# Minibinder substitutions against a bacterial EIIB protein

The target was a bacterial phosphotransferase system EIIB component type 2/3 domain-containing protein, possibly just one domain of it.

Target sequence: MPSVNGSDVKKLVIACDAGMGSSVMVASTLRSKLASQGVEVVHTPVSEIPADATVVMCHAGLAARATSTAPHAVVVPFSIFIGDPAFTKVENAIKNGETLES

Starting binder sequence: SNHSPAEDAMYLAHLKLGVKIAKKLKREYQAAPTAELRRDLIEIVRFIKSLLRKMGGVELSEEDQKTIDEIKALIN

A model of the two together, with the target as the first chain:
């Protein structure tokens, strides 16, 4: 099972289906919250996740595809786009150097 | 409405945040136009329109509709 220490995260990938504006919203929100941490937050279609991605967030319905595209990444799924505990978990791990696991 | 109270609240929360993000991206694009920002503006406008369609009969405020119209003009 992939894992990474949050203090090692340089790029956070938000994966989506093509044409979904919800990933723009999620990425923009996380970018604001992580501004002081020096983490680049990007959003991309799930089919375009770089194979060397380390942390990927996506809706739970895309998690299997995200894992298939980036098998070495920690995939952190969320079920709701606003207020899901997954967002706080990733934010805290990055801020406090906690371990993220798939 | 044909949606449960939880669904209505979810759609409204997404609409409010979507409009907030659209305003932020509009300011960033006006300050420094990039292809990535243009794509993001196209996507967020499509998302807002999709939400309004799902909410059936809900309209943006005049102020927010003006913002969306201005975005469309900028990225035309």
């Amino acid at each position: 099972m992939p894992s990474v220490n949050g203090s090692d995260v340089k790029k956070l990938v938000i994966a989506c289906d093509a044409g979904m504006g919800s990933s723009v919203m999620v990425a923009s929100t996380l970018r604001s919250k992580l501004a002081s941490q020096g983490v680049e937050v990007v959003h991309t279609p799930v089919s375009e996740i770089p194979a060397d991605a380390t942390v990927v967030m996506c809706h739970a319905g895309l998690a299997a595809r995200a894992t298939s595209t980036a098998p070495h990444a920690v995939v952190v799924p969320f079920s709701i786009f606003i207020g899901d505990p997954a967002f706080t978990k990733v934010e805290n791990a990055i801020k406090n150097g906690e371990t993220l696991e798939s | 409405s044909n949606h449960s109270p939880a669904e209505d609240a979810m759609y409204l929360a997404h609409l409010k945040l979507g409009v907030k993000i659209a305003k932020k991206l509009k300011r960033e694009y006006q300050a420094a136009p990039t292809a990535e920002l243009r794509r993001d503006l196209i996507e967020i406008v499509r998302f807002i329109k999709s939400l309004l369609r799902k909410m059936g009969g809900v309209e943006l405020s005049e102020e927010d509709q003006k913002t969306i119209d201005e975005i469309k003009a900028l990225i035309n």

All structures here were predicted, and every binding outcome was inferred from them rather than measured.

## The binder's second helix

The first mutant carried Arg39Val, replacing a helix 2 arginine that made no consistent target contact. It was predicted to be neutral and was not kept. Valine found no steady partner either. A hydrogen bond from binder Lys24 to target Ser28 disappeared, suggesting that it contributed little.

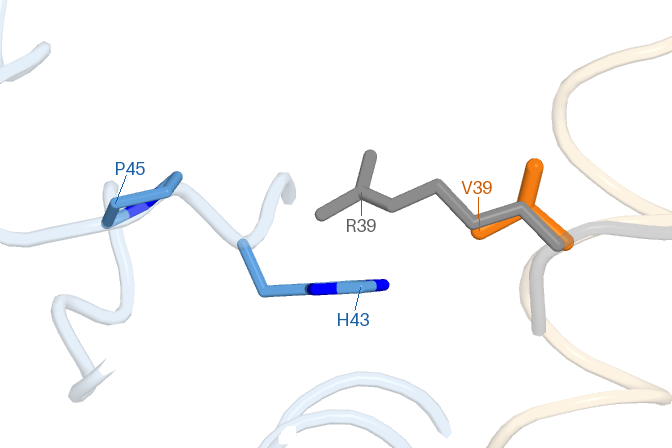
Arg39Val near target His43 and Pro45, with the old side chain gray, the new one orange and target residues blue. Throughout, dashed lines are the polar contacts of just the one model drawn; the description keeps to bonds found in a majority of the models.

Ile44Val shortened a helix 2 side chain that grazed target Gly21 and Met25. Predicted affinity was lower than for the starting design. Valine retained only the faint Met25 contact, so the missing methyl group may have helped fill the interface.

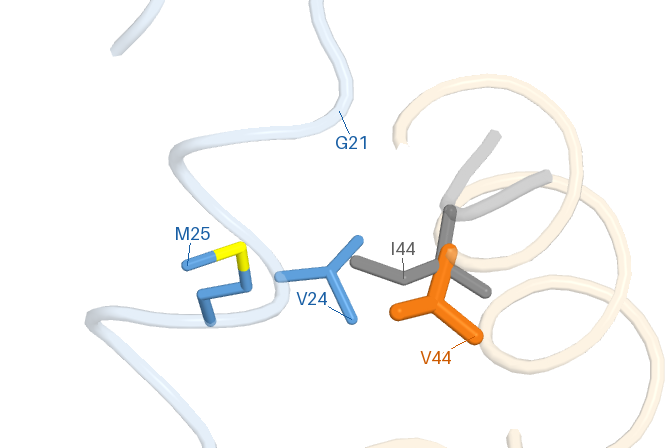
Ile44Val with target Gly21, Val24 and Met25.

Asp40Leu replaced a helix 2 aspartate that lay against target Val24 and hydrogen-bonded to target His43. The predicted effect was strongly negative. No reliable binding arrangement emerged, possibly because leucine gave up the hydrogen bond without supplying compensating contacts.

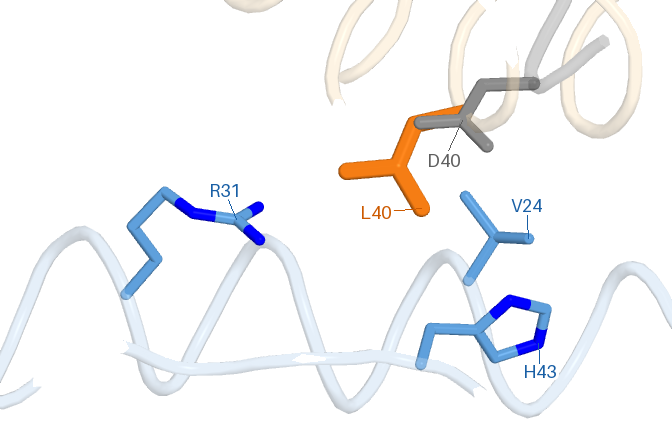
Asp40Leu with target Val24, Arg31 and His43.

## Around target Val24 and Met25

Gly18Ala added a methyl group in the binder's helix 1, where glycine had only brushed target Met25. The substitution was predicted to be beneficial, making this the best design so far. The Met25 contact stayed light, and binder Lys24 lost its hydrogen bond to target Ser28. The contacts did not explain the gain, though alanine may have steadied the helix.

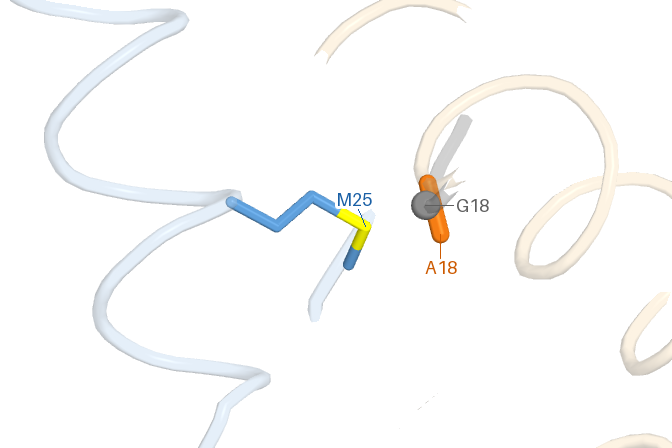
Gly18Ala beside target Met25.

With Ala18 carried forward, Asp40Tyr changed the binder aspartate that met target Val24 and His43. This mutant was expected to be a much weaker binder. Tyrosine rested against both residues but lacked the His43 hydrogen bond, and its packing apparently did not make up the difference.

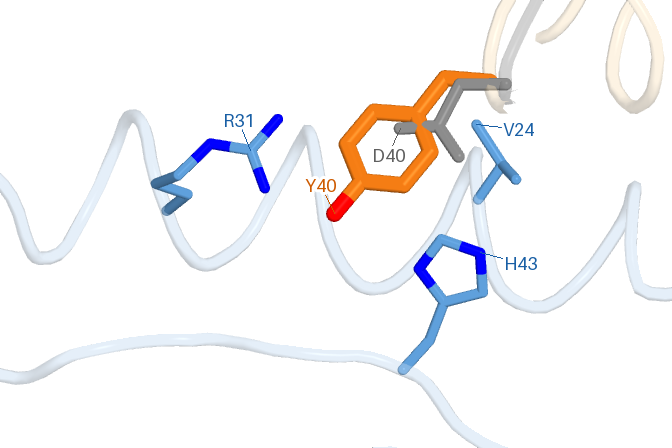
Asp40Tyr with target Val24, Arg31 and His43.

Phe47Thr removed a helix 2 ring that covered target Gly21, Ser22 and Met25. Predicted affinity was far lower. Threonine only skimmed those residues, probably being too short to reach across the backbone surface that a glycine leaves exposed.

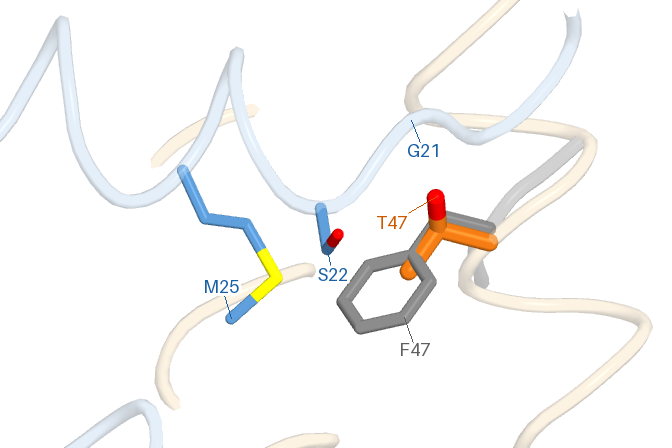
Phe47Thr with target Gly21, Ser22 and Met25.

Phe47Gln put a flexible amide in place of the ring over target Gly21, Ser22 and Met25. It was predicted to be highly deleterious. The binder could not be placed with confidence, suggesting that length could not substitute for a flat, nonpolar face.

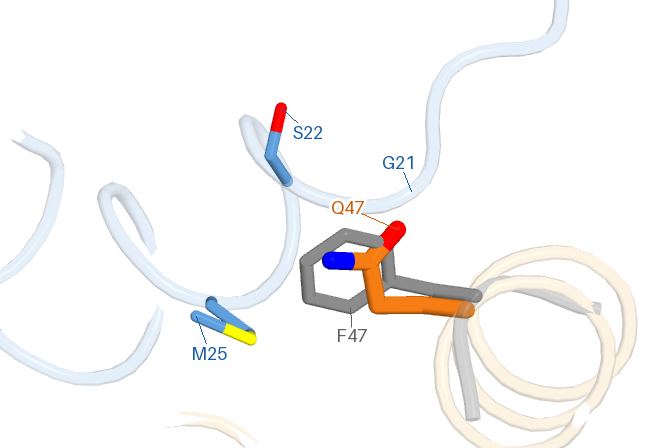
Phe47Gln with target Gly21, Ser22 and Met25.

Glu43Phe exchanged a helix 2 glutamate lying against target Val24 for an aromatic residue. Predicted affinity was essentially unchanged, and the Gly18Ala mutant remained the best design so far. Phenylalanine reached target Met20 as well as Val24, but the cost of accommodating its bulk may have offset the extra contact.

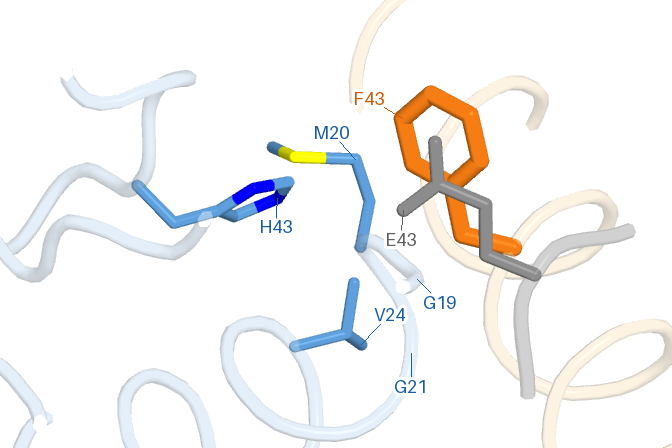
Glu43Phe with target Met20, Val24 and nearby residues.

Ala18Leu enlarged the binder alanine that lightly touched target Met25. The predicted effect was large and negative. There was no dependable model of the complex; leucine probably needed more room than this position offered.

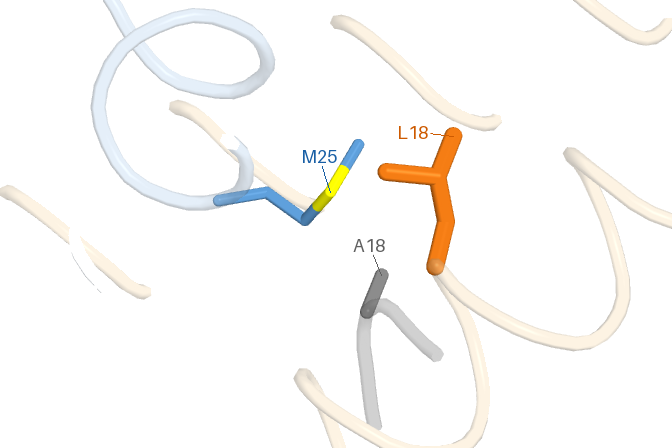
Ala18Leu beside target Met25.

Phe47Asn introduced a short amide where the binder's ring met target Gly21, Ser22 and Met25. A much weaker binder was expected. Its placement was uncertain, consistent with this patch preferring a broad hydrophobic partner to a polar one.

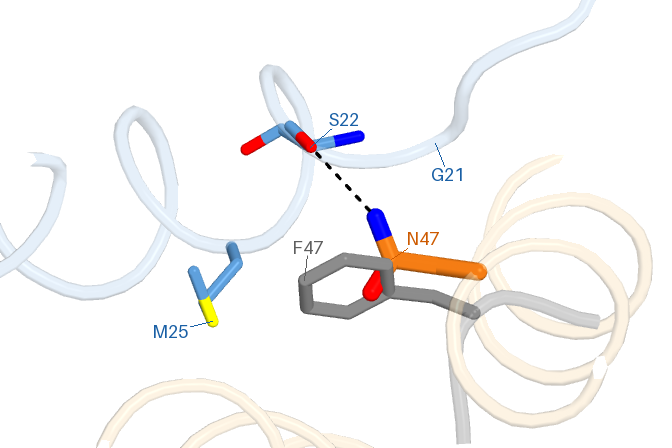
Phe47Asn with target Gly21, Ser22 and Met25.

Ile44Trp replaced an isoleucine that, in the best design so far, sat against target Val24. The substitution was predicted to be severely deleterious. No convincing bound arrangement was found, perhaps because the indole could not fit between the binder and the target helix.

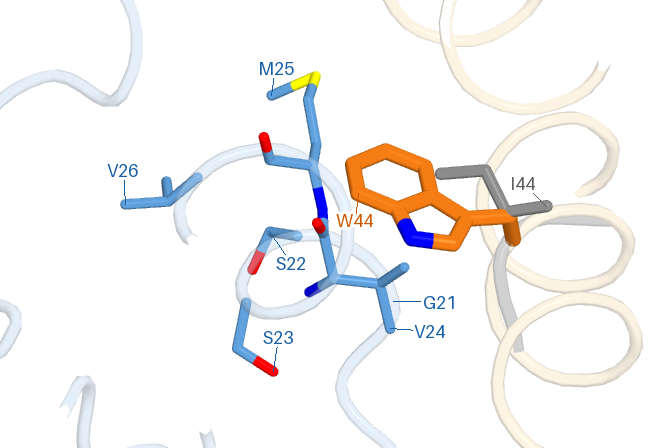
Ile44Trp laid onto the earlier design's pose, with target residues Gly21 through Val26.

Asp40Phe placed a phenyl ring where the binder aspartate touched target Val24 and hydrogen-bonded to His43. The predicted effect was neutral, and Asp40 was retained. Phenylalanine lay instead against target Ala27, Ser28 and Arg31. Binder Glu28 gained a salt bridge to target Arg31, and binder Phe47 reached target Val24. These contacts, not seen with leucine or tyrosine, may have repaid the lost hydrogen bond.

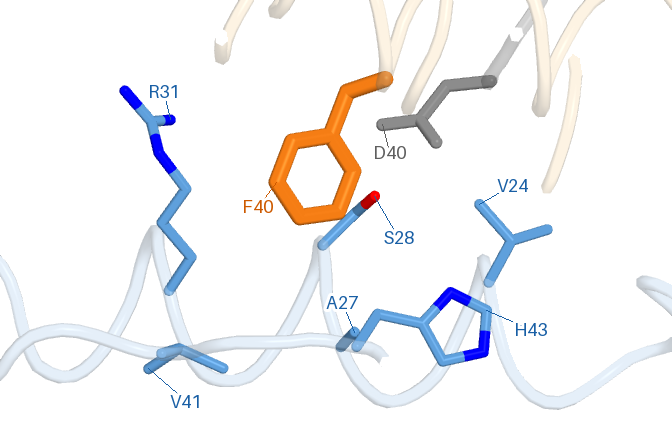
Asp40Phe with target Val24, Ala27, Ser28, Arg31 and His43.

Ala18Trp put an indole in place of the helix 1 methyl group that grazed target Met25. Predicted affinity was far lower. The complex could not be modelled reliably. As with leucine, the likely cause was crowding at a position with room for only a small side chain.

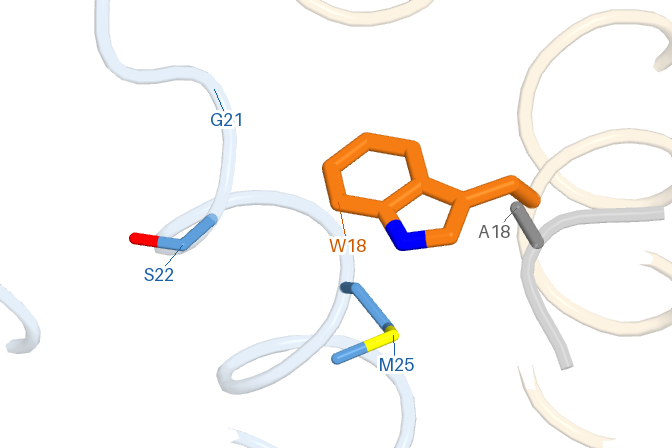
Ala18Trp with target Gly21, Ser22 and Met25.

Ile44Phe swapped the binder's branched side chain on target Val24 for a ring. The mutant was expected to be a much weaker binder. Phenylalanine contacted target Gly21, Val24 and Met25, so the contacts alone did not explain the drop. Taken with valine and tryptophan, it suggested a space closely matched to isoleucine.

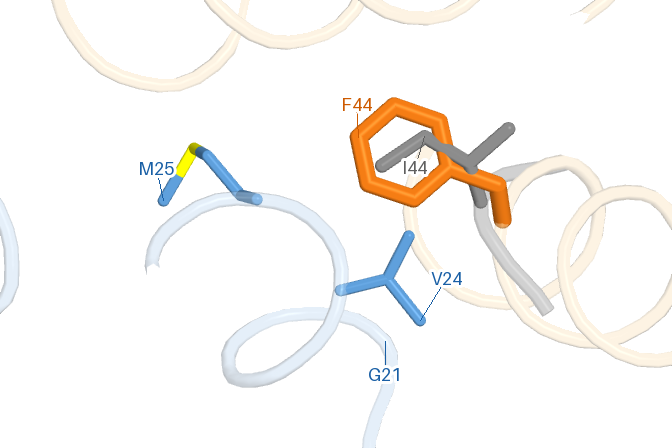
Ile44Phe with target Gly21, Val24 and Met25.

## Along both sides of the target helix

Leu17Ile moved the branch point of a helix 1 side chain that rested on target Met25 and Ile82. The predicted effect was negative. Isoleucine kept both partners, leaving no clear explanation in the contacts. Branching next to the backbone may have suited the helix or the local fit less well.

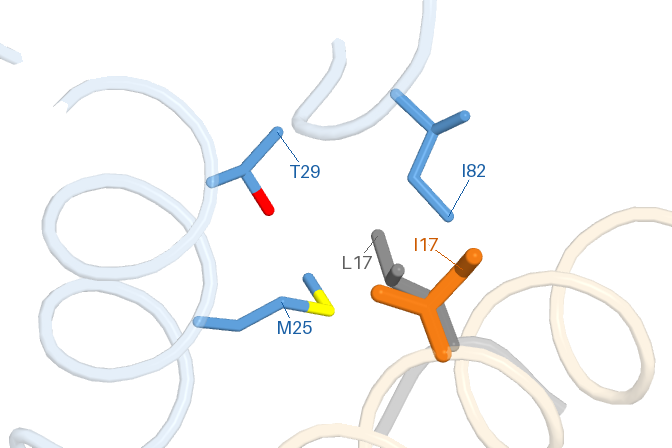
Leu17Ile with target Met25, Thr29 and Ile82.

Glu43Ile replaced the binder glutamate on target Val24 with a branched hydrocarbon. Predicted affinity was higher, and this mutant became the best design so far. Isoleucine kept the Val24 contact, while binder His14 lost its contact with target Phe81. A compact nonpolar side chain probably suited the valine better than a charged one, without the bulk of phenylalanine.

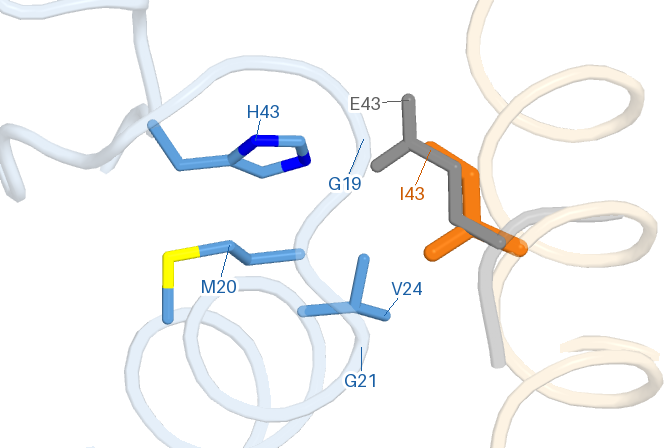
Glu43Ile with target Met20, Val24 and nearby residues.

On the Gly18Ala + Glu43Ile design, Ile21Thr put a smaller, hydroxyl-bearing residue where a helix 1 isoleucine met target Met25 and Ser28. The mutant was expected to be a stronger binder and took over as the best design so far. Threonine lay against target Val24 and Met25, and binder Lys24 gained a hydrogen bond to target Ser32. The shorter side chain may have let helix 1 settle more favorably along the target.

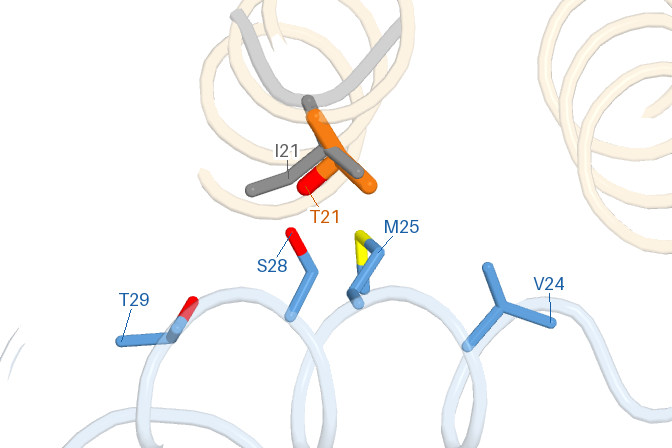
Ile21Thr with target Val24, Met25, Ser28 and Thr29.

Thr21Met exchanged that threonine, on target Val24 and Met25, for a longer, flexible side chain. The substitution was predicted to be strongly deleterious, and threonine stayed. No trustworthy placement of the binder emerged, consistent with limited space at this position.

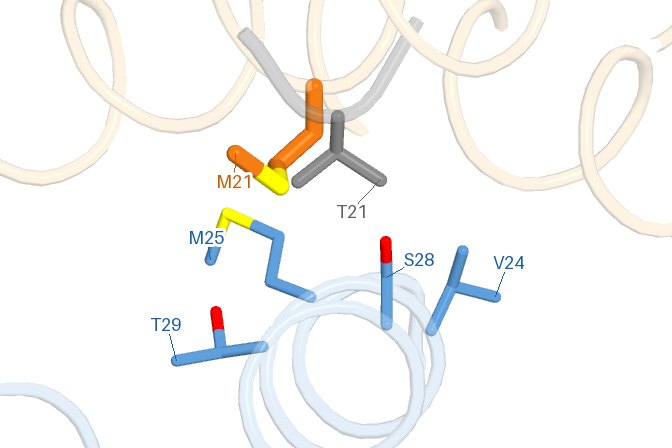
Thr21Met with target Val24, Met25, Ser28 and Thr29.

## The whole interface

The best design overall was Gly18Ala + Ile21Thr + Glu43Ile. Its predicted affinity was far higher than that of the starting design, and its interface was modelled with confidence.

Final binder sequence: SNHSPAEDAMYLAHLKLAVKTAKKLKREYQAAPTAELRRDLIIIVRFIKSLLRKMGGVELSEEDQKTIDEIKALIN

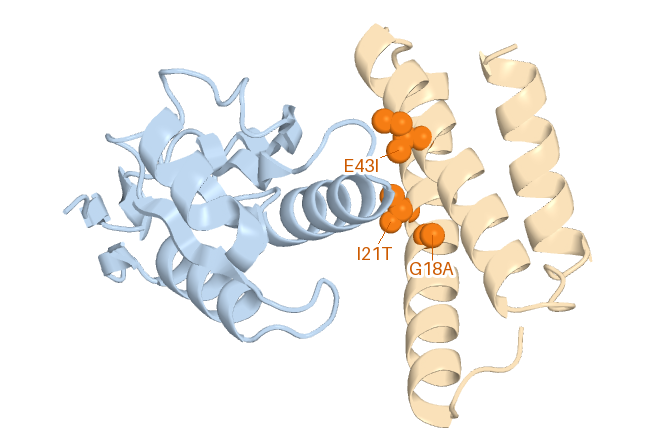
The final complex, with the target pale blue, the binder pale orange and the side chains of Gly18Ala + Ile21Thr + Glu43Ile as orange spheres.

The predictions favored a closely fitted, mostly nonpolar surface around target Val24 and Met25. On the binder's helix 2, they favored the Phe47 ring over target Gly21, Ser22 and Met25, with Ile43 against target Met20 and Val24 and Ile44 against Val24. Binder Asp40 supplied a hydrogen bond to target His43; of its replacements, only phenylalanine held level, with a different set of contacts.

On helix 1, the predictions favored Leu17 across target Met25 and Ile82, and small residues facing the target helix: Ala18 on Met25, and Thr21 on Val24 and Met25. Binder His14 and Lys24 reached target Ile82 and Ser32, respectively, though neither was substituted. The predictions argued against large side chains at binder positions 18 and 21, smaller polar residues at 47, valine or aromatic rings at 44, leucine or tyrosine at 40, and isoleucine at 17.